# Substitutions in a minibinder against a DUF5405 protein

The target was a DUF5405 domain-containing protein from Yersiniaceae.

Target sequence: MGECPRVIINGVYAIMKTNSTDYILADVKTDKKTRQVYYPSVAVYSSELKLTADIINLCAKRAVFLKTINSIRELMSEGHRIAELCQQAINQLNKESEQ

Starting binder sequence: MTYDELSEIKNELLEKIAEKKDDPKTLKEIADFLASSPASIRKYDDDKELIEIAEKEIEFLKKLL

The two are predicted to dock like this:
């Protein structure tokens, strides 16, 4: 039943499309006991722009916290990279749902 | 103002801040502020809210200059 198409962003978020207009943003989590990967929902979006903006900001904050980026210029570059990943994911999900 | 125009202003402000004080403390402050909105928003139904958020982000960034 977990057959809704999903695309993983940056290894940490999943975007799923449950109908023609809405996207679910989910975390990517691993259960410590079973080692199974699961996708708890975080939010629902009807706007691709709002979905993308939130993923950019969440990924950027995570990158700063983990010290994988260390400058404002890297923050800007990371934002661009995530935006492209989101656009590719949205295009893929829309293509698959048109069937 | 359009979201694209606001985004250009945000990028210009980020470039100016980077020229003056691109340090870890400032970076964390920016990243934390920008990410603060998603926790309060469960669903976006129109772009008006996103524009309002972008305007507040610009206001925040101007204070860092």

All structures and binding effects were computed rather than measured, and may be mistaken.

## 1. K43A

With K43A, predicted binding stayed about level with the starting design. Neither lysine nor alanine at this binder loop position made a lasting contact with the target, which suggested that the long, charged side chain was dispensable. Next door, the backbone of binder Tyr44 gained a hydrogen bond to target Lys50, without evident benefit. The substitution was not kept.

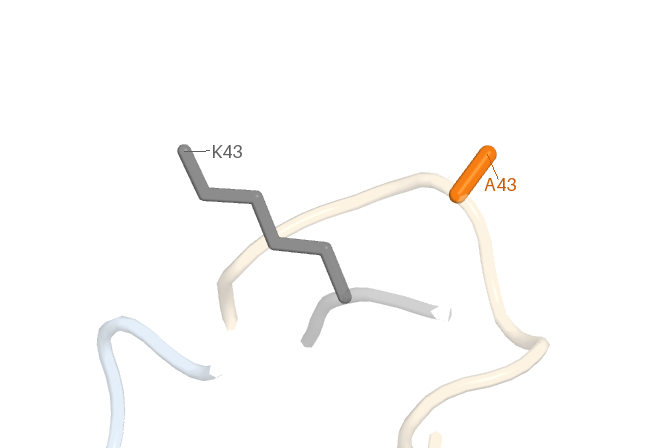
K43A, with the old binder laid onto the new pose, the old side chain gray and the new one orange; target residues, blue in close-ups, are too distant to appear here. In every panel, a dashed line is a polar contact in that particular model; the discussion ignores those that don't recur across predictions.

## 2. E15N

In the calculation, E15N appeared to be neutral. Glu15, in the binder's first helix, had rested against target Met76. Asparagine preserved that contact and added a hydrogen bond to target Arg73, while the backbone of binder Asp46 lost its bond to target Lys50. The gain and loss may have cancelled, or neither may have mattered much. The starting design stood.

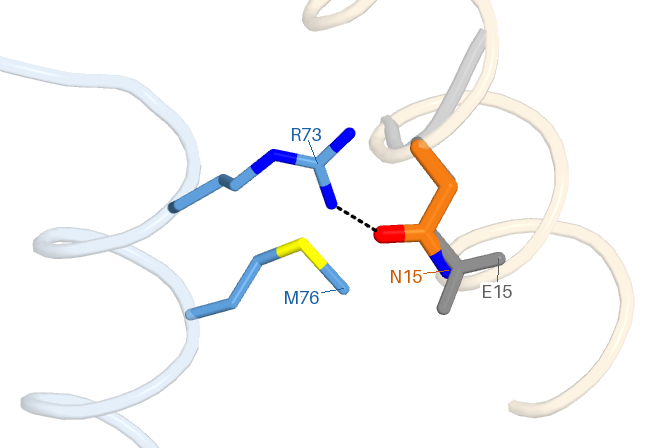
E15N beside target Arg73 and Met76.

## 3. D22F

The D22F variant's predicted grip on the target was far looser than before. Asp22, in the loop after the binder's first helix, had lain against target Ser71 and Ile72 and hydrogen-bonded to the Ile72 backbone. The variant could not be placed reliably on the target, so its contacts were unknown. Aspartate is well suited to accepting a bond from an exposed backbone NH, and a bulky phenyl ring probably forfeited both that bond and the close fit. Asp22 was retained.

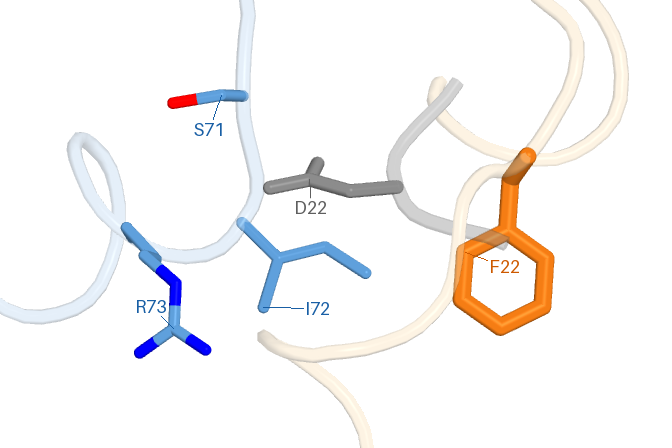
D22F laid onto the earlier design's pose, with target Ser71, Ile72 and Arg73.

## 4. D22Y and D47Y

Making D22Y and D47Y together greatly loosened the binder's modelled hold. The pair removed the aspartate that bonded to the target's Ile72 backbone and another, in the binder's third helix, that bonded to target Ser47. Again, no trustworthy arrangement of the complex emerged. Given D22F, a ring at position 22 could have been enough to explain the loss, leaving the effect of D47Y unresolved. Both were discarded.

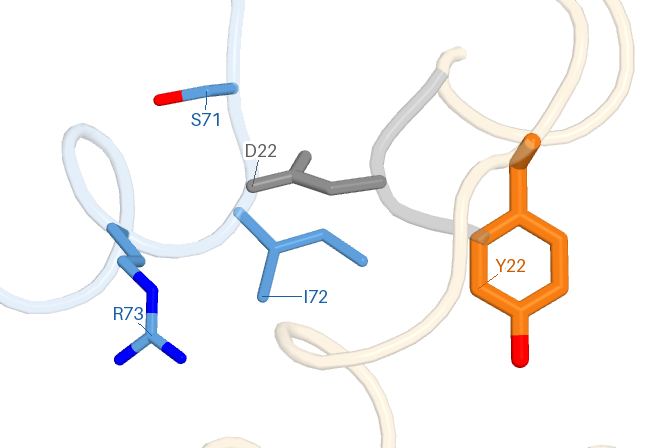
D22Y laid onto the earlier design's pose, near target Ser71, Ile72 and Arg73.

## 5. P38S and Y44K

On this prediction, P38S with Y44K made binding little different. Pro38, in the binder's second helix, had only grazed target Asp54; serine hydrogen-bonded to it and also met target Leu58. In the following binder loop, Tyr44 had leaned on target Tyr45, whereas lysine lay against target Ser46.

Elsewhere, binder Glu15 gained a salt bridge to target Arg73 and the binder's Asp45 backbone bonded to target Ser46, while binder Asp46 lost its backbone bond to target Lys50. Extra polar contacts need not help, since forming them means giving up bonds to water. Neither substitution was carried forward.

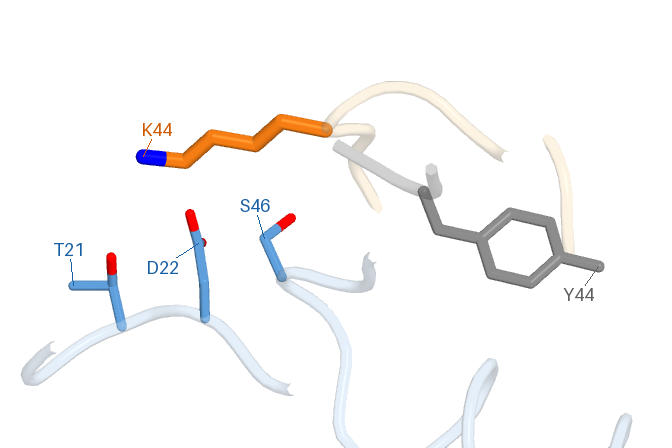
Y44K with target Thr21, Asp22 and Ser46, the old binder laid onto the new pose.

## 6. D45N

With D45N, predicted binding improved over the starting design. Binder Asp45, in the loop before the third helix, had only brushed target Ser46 and Lys50. Asn45 made backbone-to-backbone hydrogen bonds with target Val44 and Ser46, bonded through its side chain to the Val44 backbone, and settled against target Tyr45. Binder Ile41 and Glu49 also reached target Val42 and Lys50, respectively, though binder Asp46 lost its backbone bond to Lys50.

Asparagine is uncharged and, unlike aspartate, can donate a side-chain hydrogen bond. That plausibly let the loop lie along the target's strand. This variant became the best design so far.

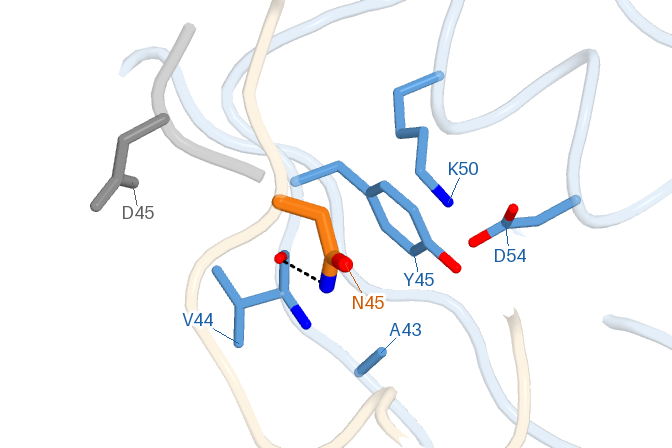
D45N with target Ala43, Val44, Tyr45, Lys50 and Asp54, the old binder laid onto the new pose.

## 7. N11E

Added to the D45N design, N11E appeared neutral for computed binding. Asn11, in the binder's first helix, had touched target Met76; glutamate instead hydrogen-bonded to target His80. Exchanging a packing contact for a polar one seemed an even trade, and the variant was set aside.

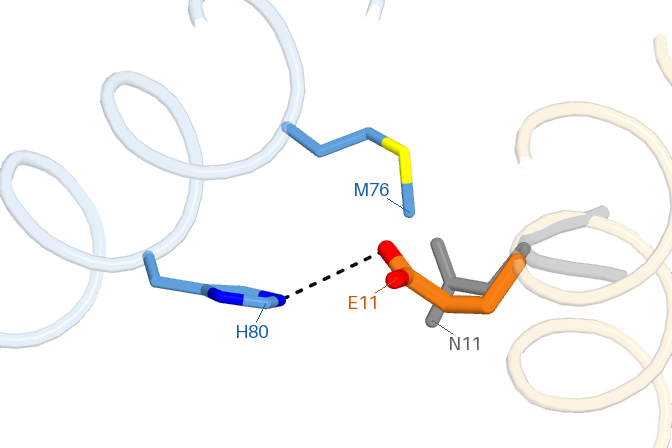
N11E beside target Met76 and His80.

## 8. I30M

The I30M variant's modelled grip was much looser than that of the best design so far. Ile30, in the binder's second helix, had sat against target Ile72. Methionine reached both Ile72 and Leu75 of the target, binder Thr26 also met Ile72, and binder Glu49 formed a salt bridge with target Lys50.

However, binder Leu14 and Ile17 lost touch with target Ile72, as did binder Asn11 with target Met76. The longer side chain probably disturbed the fit of the first helix, costing its neighbours more than it gained. Ile30 stayed.

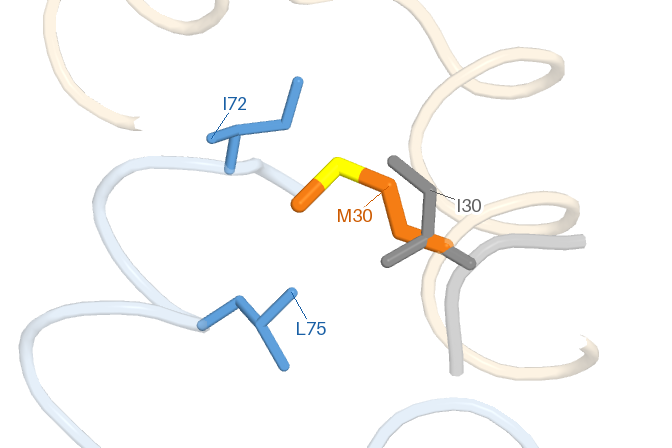
I30M with target Ile72 and Leu75.

## 9. E19Y

The substitution E19Y loosened the binder's predicted hold. Glu19, in the first helix, had made only glancing contact with target Arg73, and tyrosine found no stable partner. Binder Pro38 also parted from target Leu58. Losing a negative charge near the arginine may have mattered, but the contacts gave no firm explanation. The substitution was dropped.

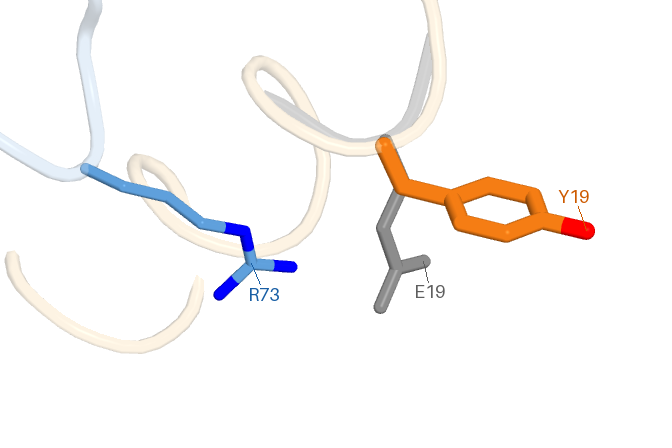
E19Y near target Arg73.

## 10. I41E

By this prediction, I41E left binding about the same. Binder Ile41, a loop residue, had rested on target Val42, whereas glutamate made no persistent contact. The contact between binder Pro38 and target Leu58 disappeared too. Both nonpolar contacts therefore seemed peripheral. The D45N design remained the best so far.

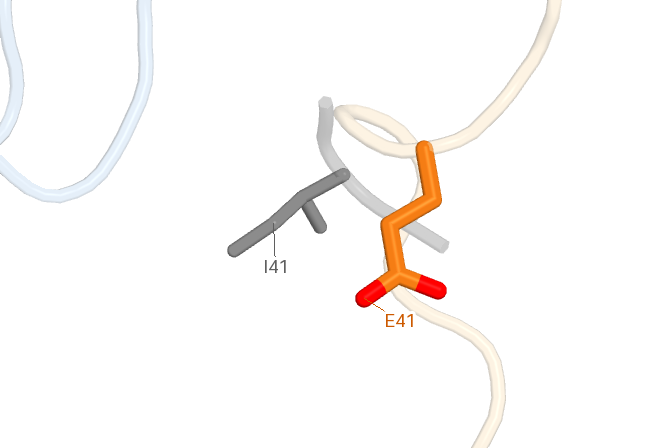
I41E, the old binder laid onto the new pose, with no target residue near enough to draw.

## 11. K21V

With K21V, computed binding deteriorated sharply. Lysine and valine alike only skimmed target Ile72 from the binder's first loop. The losses lay farther away: binder Asp32 gave up its salt bridge to target Lys61, and binder Leu34 and Pro38 no longer nestled against target Asn57 and Leu58, respectively. Valine branches close to the backbone and may have altered the loop leading into the second helix, though the local contacts did not explain the result. Lys21 was kept.

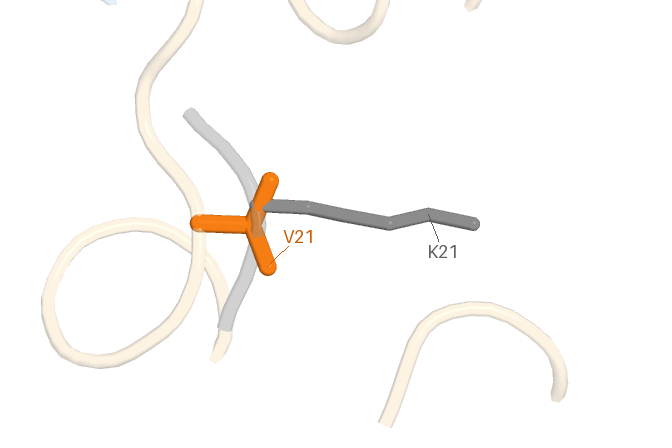
K21V, with no target residue close enough to show.

## 12. I41S

In the model, I41S appeared to be neutral. Like glutamate, serine gave up this binder loop position's contact with target Val42. Binder Ala39 now met target Lys50, and binder Ser40 touched target Tyr45 and bonded through its backbone to target Asp54.

Against that, binder Leu34 and Pro38 lost their packing with target Asn57 and Leu58, and the side chain of binder Asn45 lost its bond to the target's Val44 backbone. This stretch seemed able to exchange contacts at little cost. The substitution was not adopted.

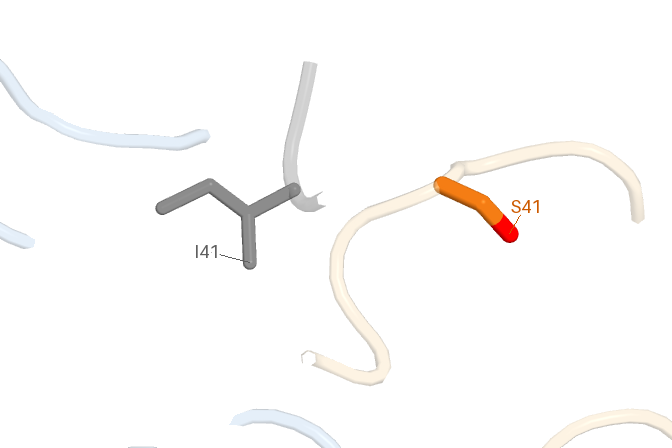
I41S, the old binder laid onto the new pose, with no target residue in drawing range.

## 13. Y44F

The Y44F variant's expected grip was looser than before. In the D45N design, binder Tyr44 lay against target Ser46; phenylalanine, lacking only the hydroxyl, scarcely reached it. Binder Asn45 lost its side-chain bond to the target's Val44 backbone, and binder Pro38 and Ile41 left target Leu58 and Val42.

Those same losses had been tolerated with I41S, so they were an incomplete explanation. Since lysine had been tolerated here alongside P38S, position 44 might have preferred a polar tip, although that comparison involved a different parent design. Tyr44 stayed.

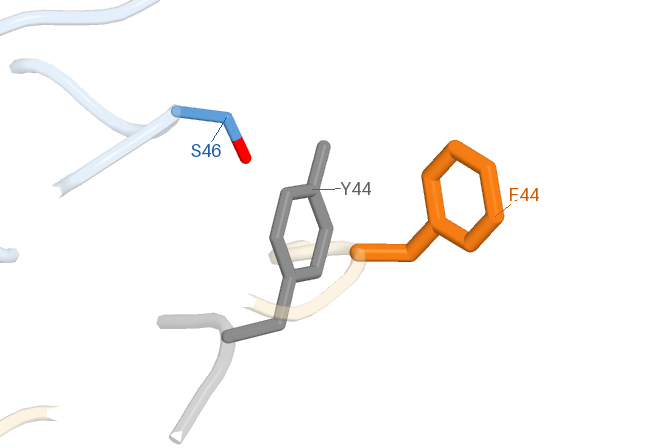
Y44F with target Ser46, the old binder laid onto the new pose.

## 14. D22T and E57Y

Combining D22T with E57Y left the predicted hold far looser. Threonine kept none of the contacts that binder Asp22 had made with target Ser71 and Ile72, including the bond to the backbone. In the binder's third helix, Glu57 had just reached target Asn57, while tyrosine had no lasting partner. Binder Pro38 also lost target Leu58.

The two effects could not be separated, but the result fitted a need for aspartate's charge and geometry at position 22, beyond simply being small and polar. Neither substitution was kept.

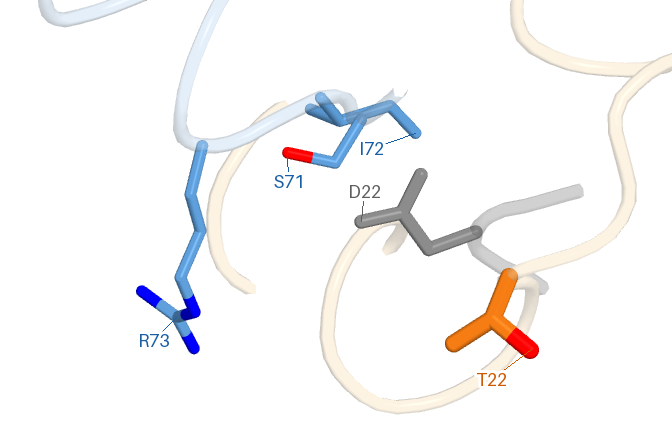
D22T with target Ser71, Ile72 and Arg73.

## 15. N45V and D47H

On this prediction, N45V with D47H made binding much weaker. Valine abandoned binder Asn45's hydrogen bonds to target Val44 and Ser46 and its contact with target Tyr45. Histidine lost binder Asp47's bond to target Ser47 and only grazed target Leu49. Binder Pro38 and Glu49 also separated from target Leu58 and Lys50.

The polar attachment around the target's strand seemed to have come undone, though either substitution could have been responsible. Even backbone bonds can depend on side chains that position a loop. The pair was discarded.

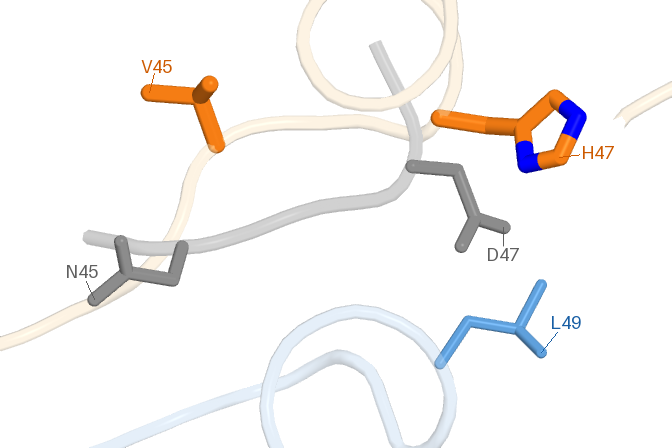
N45V and D47H with target Leu49, the old binder laid onto the new pose.

## 16. N11E and L50A

With N11E and L50A, predicted binding improved relative to the best design so far. Binder position 11 again exchanged contact with target Met76 for a hydrogen bond to target His80. In the binder's third helix, alanine still lay against target Leu49 and Lys50, as leucine had. Binder Glu57 gained a hydrogen bond to target Asn57, while binder Ile41 lost target Val42.

N11E alone had been neutral in the same parent, which pointed to L50A, either by itself or in cooperation with Glu11. A smaller side chain may have let the third helix sit more comfortably against the target. Both substitutions were carried forward with D45N.

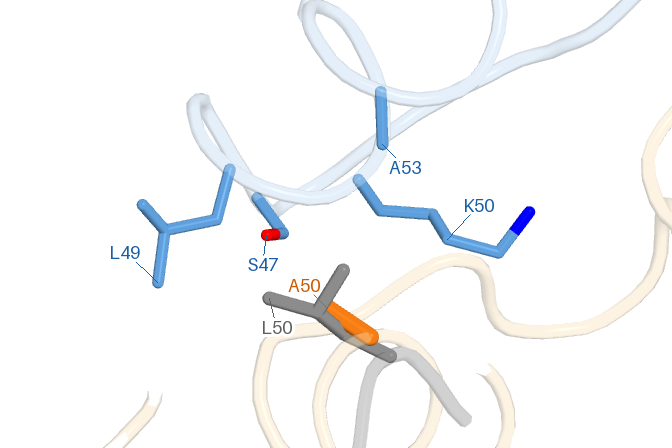
L50A with target Ser47, Leu49, Lys50 and Ala53.

## 17. L27I

In the calculation, L27I appeared to compromise binding severely. Leu27, in the binder's second helix, had fitted among target Val64, Asn70, Ser71, Ile72 and Leu75. Isoleucine no longer reached Ile72 or Leu75, and the binder shifted on the target.

Binder Ile30 picked up target Leu75, and binder Ala31 met target Ala60 and bonded through its backbone to target Asn57. However, binder Tyr3 and Leu34 lost their packing with target Leu49 and Asn57, and binder Asp32 lost its salt bridge to target Lys61. Leucine and isoleucine are isomers, so the position of the branch probably decided the fit. Leu27 was retained.

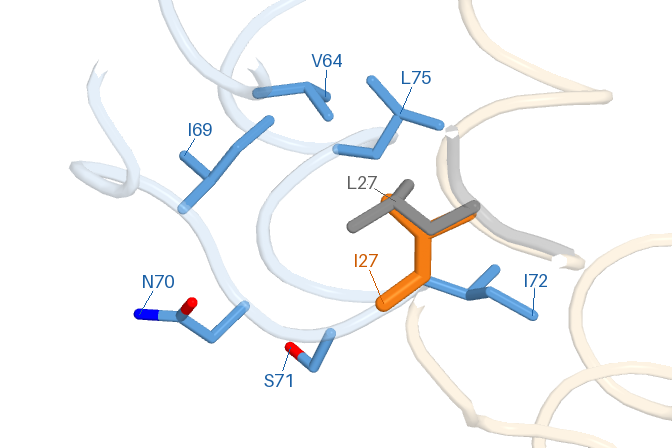
L27I among target Val64, Ile69, Asn70, Ser71, Ile72 and Leu75.

## 18. L34F

The L34F variant's modelled grip was neither clearly tighter nor looser than before. At this position in the binder's second helix, both residues rested against target Asn57 and hydrogen-bonded to it through the backbone. Binder Ile53 gained a contact with target Lys50. The ring was apparently accommodated without adding anything useful, and the substitution was not kept.

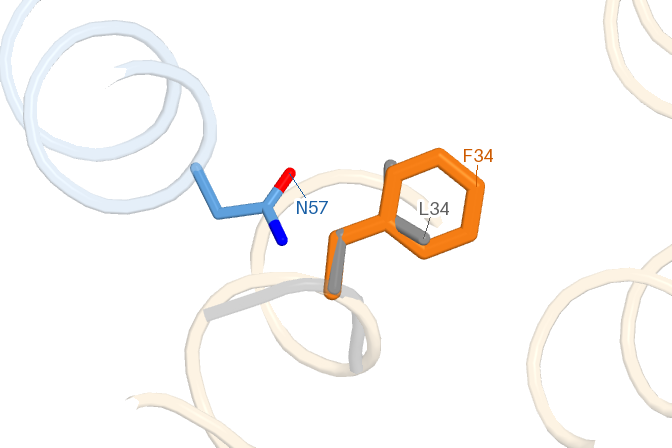
L34F beside target Asn57.

## The final design and what the target favored

The best design overall was variant 16, carrying N11E, D45N and L50A. Its predicted binding was far better than that of the starting design.

Final binder sequence: MTYDELSEIKEELLEKIAEKKDDPKTLKEIADFLASSPASIRKYNDDKEAIEIAEKEIEFLKKLL

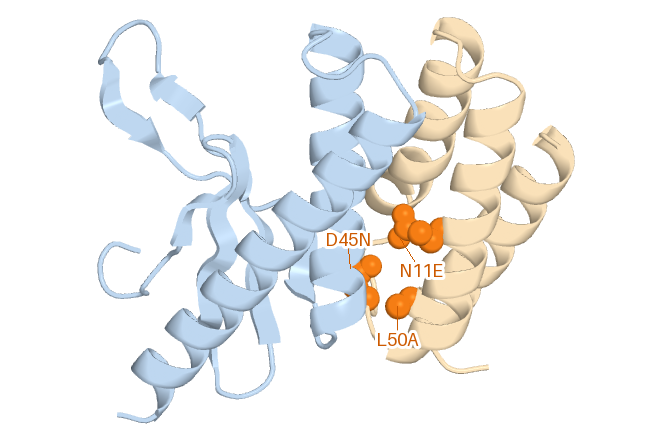
The whole final complex, with the target pale blue, the binder pale orange and the side chains changed by N11E, D45N and L50A as orange spheres.

The predictions favored a closely fitted nonpolar surface around target Val64, Ile72, Leu75 and Met76. Binder Leu14, Ile17, Ala18, Leu27, Ile30 and Ala31 supplied it, and exact shape seemed to matter, with leucine preferred at 27 and isoleucine at 30. Beside this patch, they favored aspartate at binder position 22, bonded to the target's Ile72 backbone.

A more polar region suited the binder's neutral Asn45 along target Val44 to Ser47, with binder Asp47 bonded to target Ser47 and a small residue at binder position 50 against target Leu49 and Lys50. The salt bridge from binder Asp32 to target Lys61 also looked worth preserving: it vanished in two much poorer variants, although Asp32 itself was never substituted.

Binder positions 11, 15, 34, 41 and 43 tolerated the substitutions tried. The predictions argued against replacing Asp22, reshaping Leu27 or Ile30, or combining N45V with D47H, and also against valine at 21, tyrosine at 19 and phenylalanine at 44. They favored designs that preserved the fit around target Ile72 while engaging the target's strand, and added contacts alone were a poor guide to improvement.